# Recognizing the strands and helices of a carboxymethylenebutenolidase

A surface that mixes nonpolar side chains, charges and exposed backbone poses a chemical problem: a binder must cover the greasy parts while repaying each polar group for the water it loses. Here that surface is formed by strands and helices of carboxymethylenebutenolidase from Tolypocladium, and the binder is a nanobody.

Target sequence, possibly one domain of the protein: MDDYRPNRTSTTFRRNPPDTALHPLSRTVGPDRVVDEFIFTCTHTLPIPWLLPGIPASRRKLQIPMVAVVNVRGDRLYHEHIWWDQATALRQAGVLPTHVASPEGGMVKLPVAGAECAQLLVDKRPEGSNAMLDPGWADR

Starting nanobody: QVQLQESGGGLVQAGGSLRLSCAASGSVSSKTIMTWYRQAPGKQREWVATMTIDGNLIYASSVEGRFTLSRDNAKNTVYLQMNSLKPEDTAVYYCNLLQGLKDYWGQGTQVTVSS

This is the structural model for those sequences.
Amino acid sequence: MDDYRPNRTSTTFRRNPPDTALHPLSRTVGPDRVVDEFIFTCTHTLPIPWLLPGIPASRRKLQIPMVAVVNVRGDRLYHEHIWWDQATALRQAGVLPTHVASPEGGMVKLPVAGAECAQLLVDKRPEGSNAMLDPGWADR
Amino acid sequence: QVQLQESGGGLVQAGGSLRLSCAASGSVSSKTIMTWYRQAPGKQREWVATMTIDGNLIYASSVEGRFTLSRDNAKNTVYLQMNSLKPEDTAVYYCNLLQGLKDYWGQGTQVTVSS
Repeated sequence: MDDYRPNRTSTTFRRNPPDTALHPLSRTVGPDRVVDEFIFTCTHTLPIPWLLPGIPASRRKLQIPMVAVVNVRGDRLYHEHIWWDQATALRQAGVLPTHVASPEGGMVKLPVAGAECAQLLVDKRPEGSNAMLDPGWADR
Repeated sequence: QVQLQESGGGLVQAGGSLRLSCAASGSVSSKTIMTWYRQAPGKQREWVATMTIDGNLIYASSVEGRFTLSRDNAKNTVYLQMNSLKPEDTAVYYCNLLQGLKDYWGQGTQVTVSS
């Protein structure tokens, strides 16, 4: 029906860094909706309230897989629903530690991928796609 | 390193056609996403069309049915055939290649559609 871009679902999308790009990976068309898989990329040169509220510009590269569901014949709502892994956004922005303290003592490695989650999508033959399932991953 | 060179822009009357080219050179892999964007003065960059890694063609709703992507593998070039052009299509058109999570951009080619 209209603009495919996710920034139509919130006025805060208009505050993206100037080098922001969306890289579509796939599009699925159903009877009443379109589902788009893409990679959101930018350099975090200014705060992005819709993605990282309260986080100052980290100046780091962000490469975040996202899914948008767009209703094309819906029930009067002309909305996009946008899904992404917030943990990778925090990890890539440099504010999410690799380990956290356990309530039982010691440290627990957080099972959060950084930008490699986007690399696995473009590679199509991702070695390490299930690396967190390997015995001993947490000790690495 | 990958270099991209757009060409084929120009001035055309409404209803006319242009074909843009994006030629890639350097260390180009088979695992790339090639995308056309456009930007009119004072507006945000707008996604136009993408050739995915699998070779699928995806278009923005504003251009679907009028614009067509194609590829010449021998020349390592992607084309954007633009038909039924409207004044609203006036913009600088940029080619982007995503390879190995790195963006490569061309310099842009101006398209001007007069009424």

All structures and binding effects described here are predicted by computation rather than measured in a laboratory. Nanobody positions are numbered sequentially along the chain. Each round mutates the parent sequence, the best design up to that point.

## Round 1: K to R at position 31, L to I at position 101

The binder bearing these mutations is predicted to underperform the parent sequence by far. In the parent, K31 of CDR1 hydrogen-bonds to the backbone of target D123. L101 of CDR3 makes a backbone hydrogen bond to target Q63 and nestles against A115, A118 and Q119. The variant has no reliable pose, so which change does the harm is unknown.

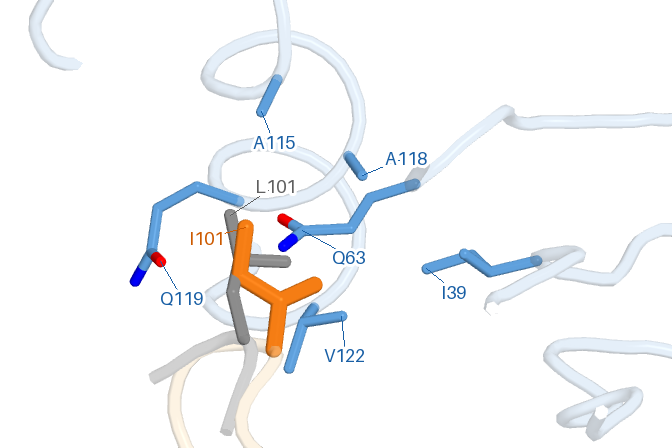
L to I at position 101 near target Q63, A118 and Q119, with the old side chain gray, the new one orange and target residues blue. Throughout, dashed lines are the polar contacts of just the one model drawn; some don't hold up in repeat predictions, and the text doesn't count them.

## Round 2: K to G at position 31, L to Y at position 101

Under these mutations, predicted affinity goes down sharply, and the binder cannot be placed with confidence. Glycine removes the side chain that lies against target D123, while tyrosine may be too large and polar for the niche of binder L101.

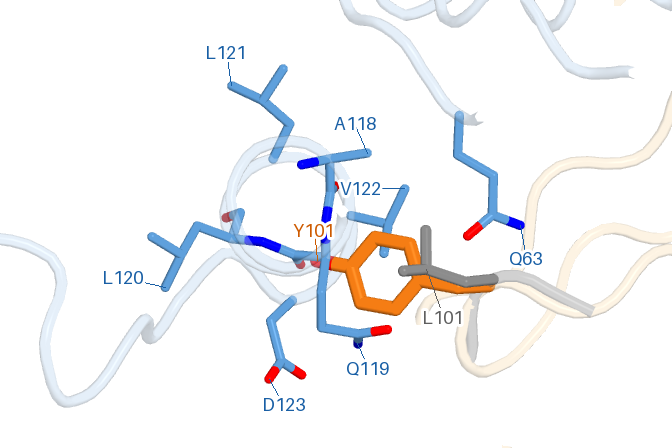
L to Y at position 101, overlaid on the parent's pose, near target Q63, Q119 and V122.

## Round 3: T to I at position 52, I to H at position 58

The computed effect on binding is strongly negative. Both positions lie in CDR2, where T52 touches target L25 and I58 rests on S26 and R27. No dependable pose emerges. Losing the threonine hydroxyl or the aliphatic surface at 58 could be responsible.

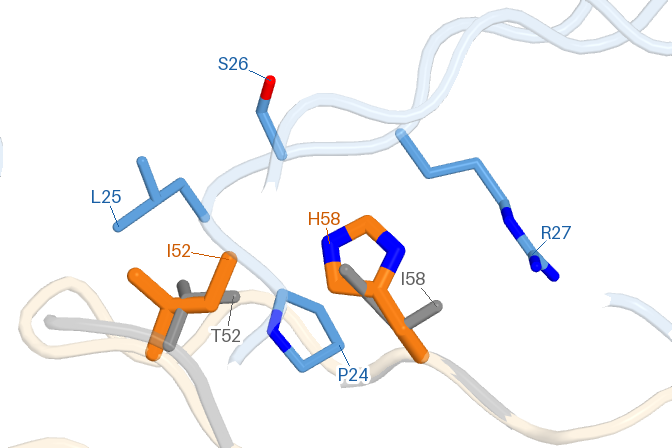
T to I at position 52 and I to H at position 58, overlaid on the parent's pose, beside target P24 through R27.

## Round 4: N to D at position 56, L to F at position 98

With these mutations engineered in, the target is expected to find the binder a tighter partner. In CDR3, L98 touches target H23, and F98 keeps that contact while also reaching T41. Framework W105 loses touch with target A21. Position 56, in CDR2, makes no lasting contact before or after. A broad ring against histidine plausibly explains the gain, though neither mutation is tested alone. Both enter the parent sequence.

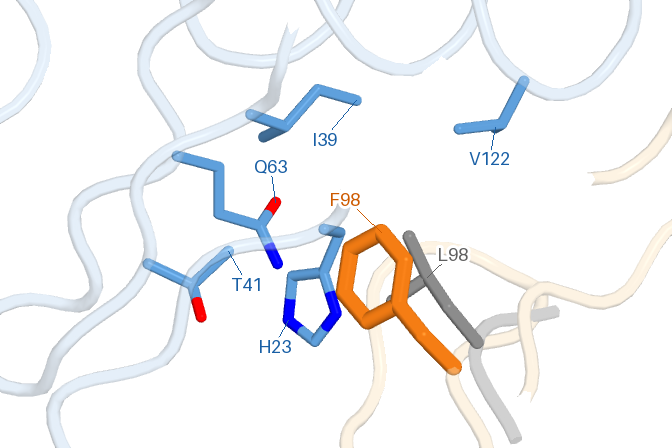
L to F at position 98 near target H23 and T41.

## Round 5: D to T at position 54, L to N at position 101

The binder bearing this pair is predicted to fall far short of the parent sequence, with no trustworthy pose. Threonine cannot replace the salt bridge from CDR2's D54 to target K124. Asparagine resembles leucine in size, but probably pays a price for burying its amide near the target's alanines.

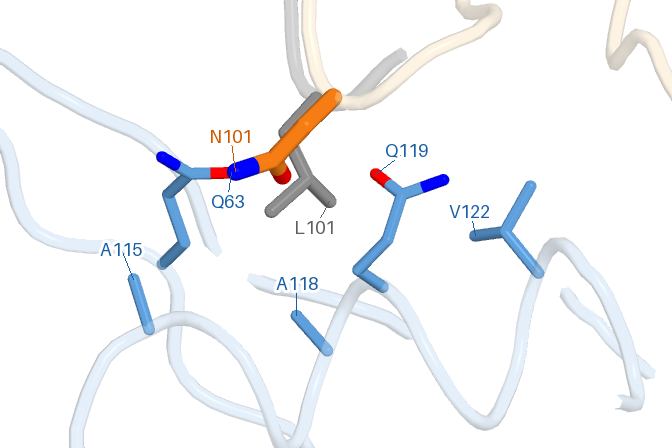
L to N at position 101 near target Q63, A115 and A118.

## Round 6: I to V at position 58, F to L at position 98

Modelled affinity drops steeply under these mutations, and the pose becomes uncertain. Valine offers less surface to target S26 and R27, and leucine withdraws the ring from H23 and T41. The starting design accommodates L98, so that reversion alone seems an incomplete explanation.

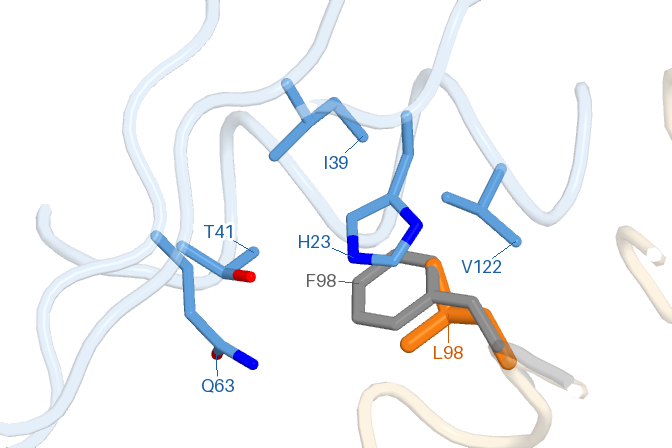
F to L at position 98 near target H23 and T41.

## Round 7: T to N at position 52, F to R at position 98

The predicted effect on binding is negative. The binder adopts a different pose, in which N52 leaves target L25 and only grazes R8 and P18. R98 trades H23 and T41 for a salt bridge with target D19 and a hydrogen bond to T43, but lies against the similarly charged K61. The new polar contacts apparently do not repay what is lost.

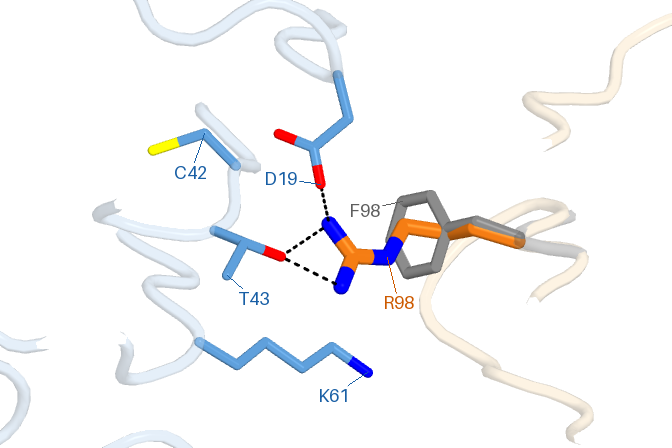
F to R at position 98 near target D19, T43 and K61, with the parent overlaid on the new pose.

## Round 8: D to Q at position 54, F to Q at position 98

The target is expected to find this variant a much looser partner, and no convincing complex forms in the model. The glutamines remove both the charge that pairs with target K124 and the ring that covers H23, and either loss could matter.

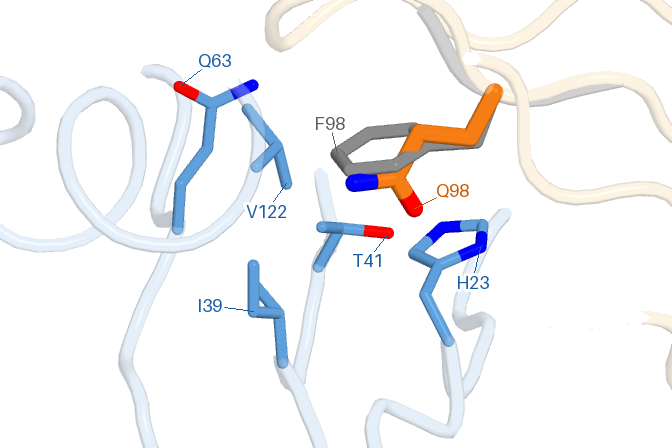
F to Q at position 98, overlaid on the parent's pose, near target H23 and T41.

## Round 9: G to D at position 100, L to F at position 101

The binder bearing these CDR3 mutations is predicted to underperform the parent sequence. G100 brushes target Q119, whereas D100 finds no stable partner. F101 keeps the backbone hydrogen bond to Q63 and touches Q119, but loses A115 and A118. Binder K31 also stops resting against target D123. The rigid ring may fit the helix less closely than leucine does.

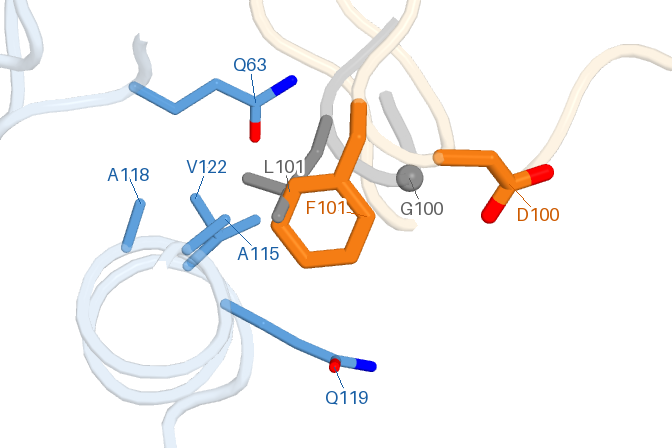
G to D at position 100 and L to F at position 101 near target Q63, A115, A118 and Q119.

## Round 10: F to Y at position 98, L to R at position 101

Under these mutations, computed affinity falls heavily and the pose is unresolved. Tyrosine adds a hydroxyl to the ring beside target H23. Arginine, perhaps the more disruptive change, brings a long, charged side chain to the niche by A115 and A118.

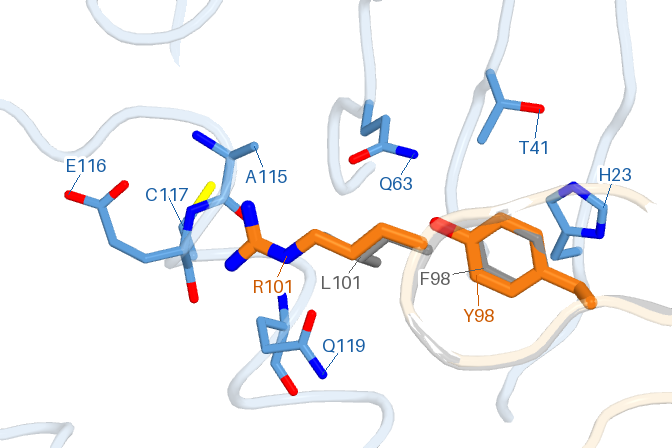
F to Y at position 98 and L to R at position 101, overlaid on the parent's pose, near target H23, Q63 and Q119.

## Round 11: T to I at position 52, L to P at position 101

The modelled effect on binding is severely negative, again without a credible pose. Proline constrains CDR3 and lacks a backbone NH, which could disturb the hydrogen bond to target Q63. Isoleucine removes a hydroxyl beside target L25, as in round 3.

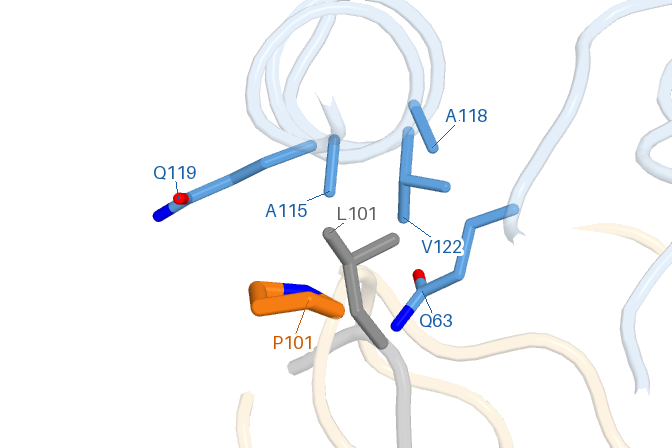
L to P at position 101 near target Q63, A118 and Q119.

## Round 12: I to L at position 53, D to Y at position 54

Once these CDR2 mutations are introduced, the target is predicted to find the binder a tighter partner. Previously, I53 touches target V122 and D54 pairs with K124. Now the pose shifts: L53 contacts L25, V122 and K124, and its backbone hydrogen-bonds to those of P24 and L25. Y54 gives up the salt bridge, lies against S26 and K124, and also bonds backbone to backbone with L25.

Binder I33 and T52 gain contact with target P24, and T52 hydrogen-bonds to the L25 backbone. In exchange, binder Y37 and Y59 lose hydrogen bonds to target L22 and R27, I58 leaves S26, and F98 no longer reaches T41. Pairing with the target strand, shielded by nonpolar side chains, seems to outweigh these losses. Both mutations enter the parent sequence.

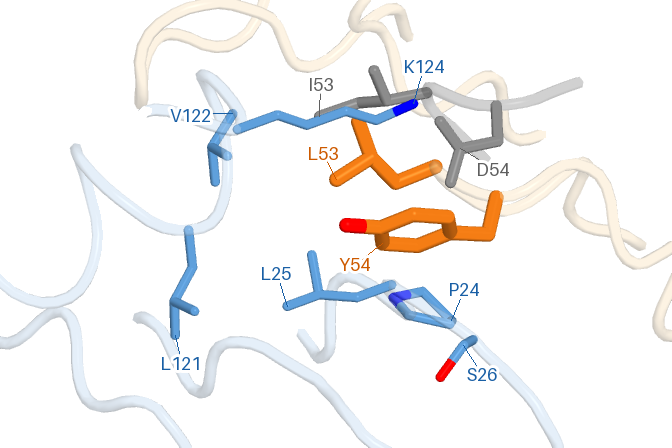
I to L at position 53 and D to Y at position 54 near target P24, L25, S26, V122 and K124.

## Round 13: L to S at position 53, F to L at position 98

The binder bearing this pair is expected to trail the parent sequence badly, and its placement is unreliable. Serine is probably too small and polar to fill the space among target L25, V122 and K124, while leucine again removes the ring from H23.

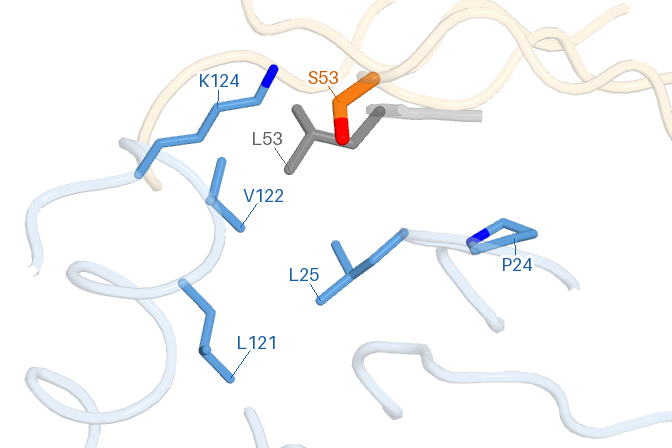
L to S at position 53, overlaid on the parent's pose, near target L25, V122 and K124.

## Round 14: Y to F at position 54, N to D at position 96

Predicted affinity goes down under these mutations. F54 retains tyrosine's contacts and additionally touches target L25. Position 96, in CDR3, only skims target H23 before and after. The contacts do not explain the decline, which could reflect the missing hydroxyl or the added charge.

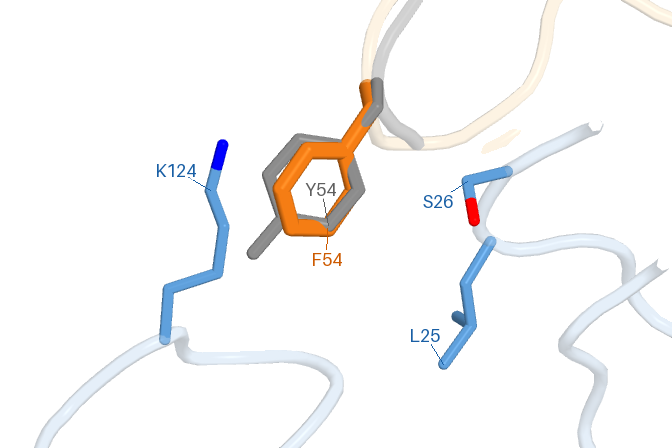
Y to F at position 54 near target L25, S26 and K124.

## Round 15: Y to E at position 54, G to Y at position 100

The computed effect on binding is strongly negative. E54 restores a salt bridge to target K124 but loses the backbone bond to L25, and binder I33 and T52 lose their gains from round 12. G100 grazes target Q119, V122 and D123, whereas Y100 grazes only D123. Binder Y37 and R45 gain hydrogen bonds to the backbone of target L22 and T20, and F98 regains T41. These additions appear not to replace the close fit along the strand.

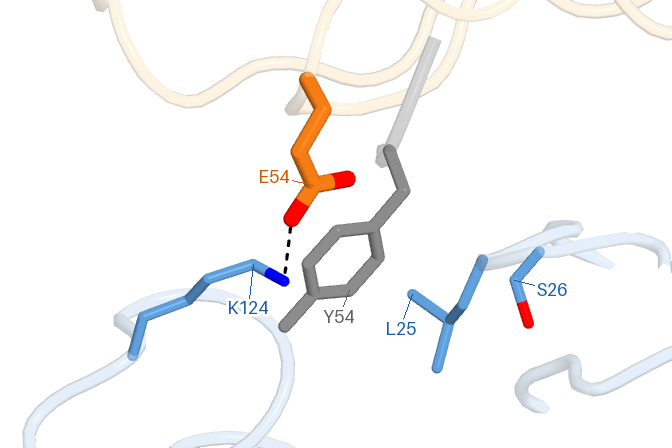
Y to E at position 54 near target L25, S26 and K124.

## Round 16: F to L at position 98, L to V at position 101

The target is predicted to find this variant a far looser partner, with no well-defined pose. Both CDR3 side chains shrink, likely leaving less to cover target H23 and the niche now lined by Q63, A118, Q119 and V122.

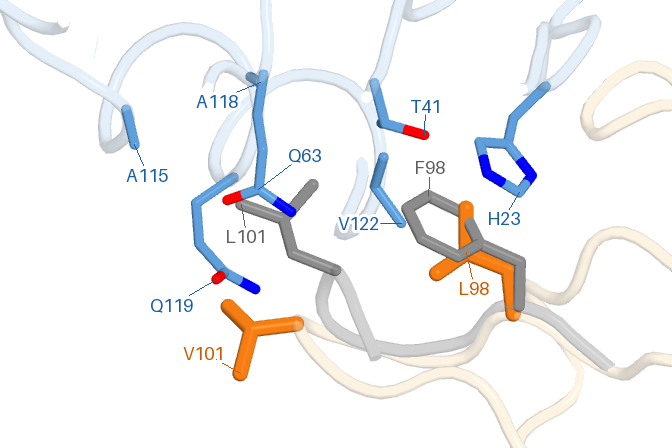
F to L at position 98 and L to V at position 101, overlaid on the parent's pose, near target H23, Q63, A118 and V122.

## What the target asks of a binder

The best design comes from round 12 and carries L53, Y54, D56 and F98. It has a confidently modelled interface and is predicted to bind far better than the starting nanobody.

Final sequence: QVQLQESGGGLVQAGGSLRLSCAASGSVSSKTIMTWYRQAPGKQREWVATMTLYGDLIYASSVEGRFTLSRDNAKNTVYLQMNSLKPEDTAVYYCNLFQGLKDYWGQGTQVTVSS

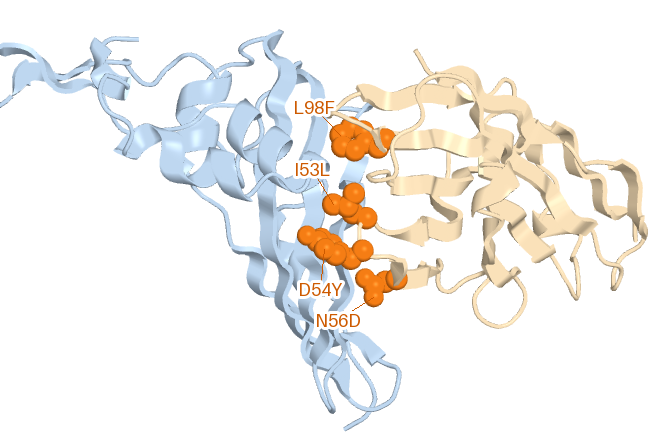
The whole final complex, with the target pale blue, the binder pale orange and side chains that differ from the start as orange spheres.

The predictions favor a CDR2 that hydrogen-bonds to the target backbone at P24 and L25, with a small hydroxyl-bearing residue at 52, leucine at 53 and tyrosine at 54. Binder I33, T50 and I58 surround target P24. D56, initially without a partner, now touches target S26 and R27 and hydrogen-bonds to the R27 backbone. On the other side of the site, the predictions favor phenylalanine at 98 against target H23, leucine at 101 between Q63 and the helix, and K31 beside D123.

They disfavor variants that shrink 98 or make it polar, replace L101, or trade the strand pairing at 54 for a salt bridge. Because every round changes two positions, these preferences are inferences from pairs, but together they point to close nonpolar fit around backbone hydrogen bonds.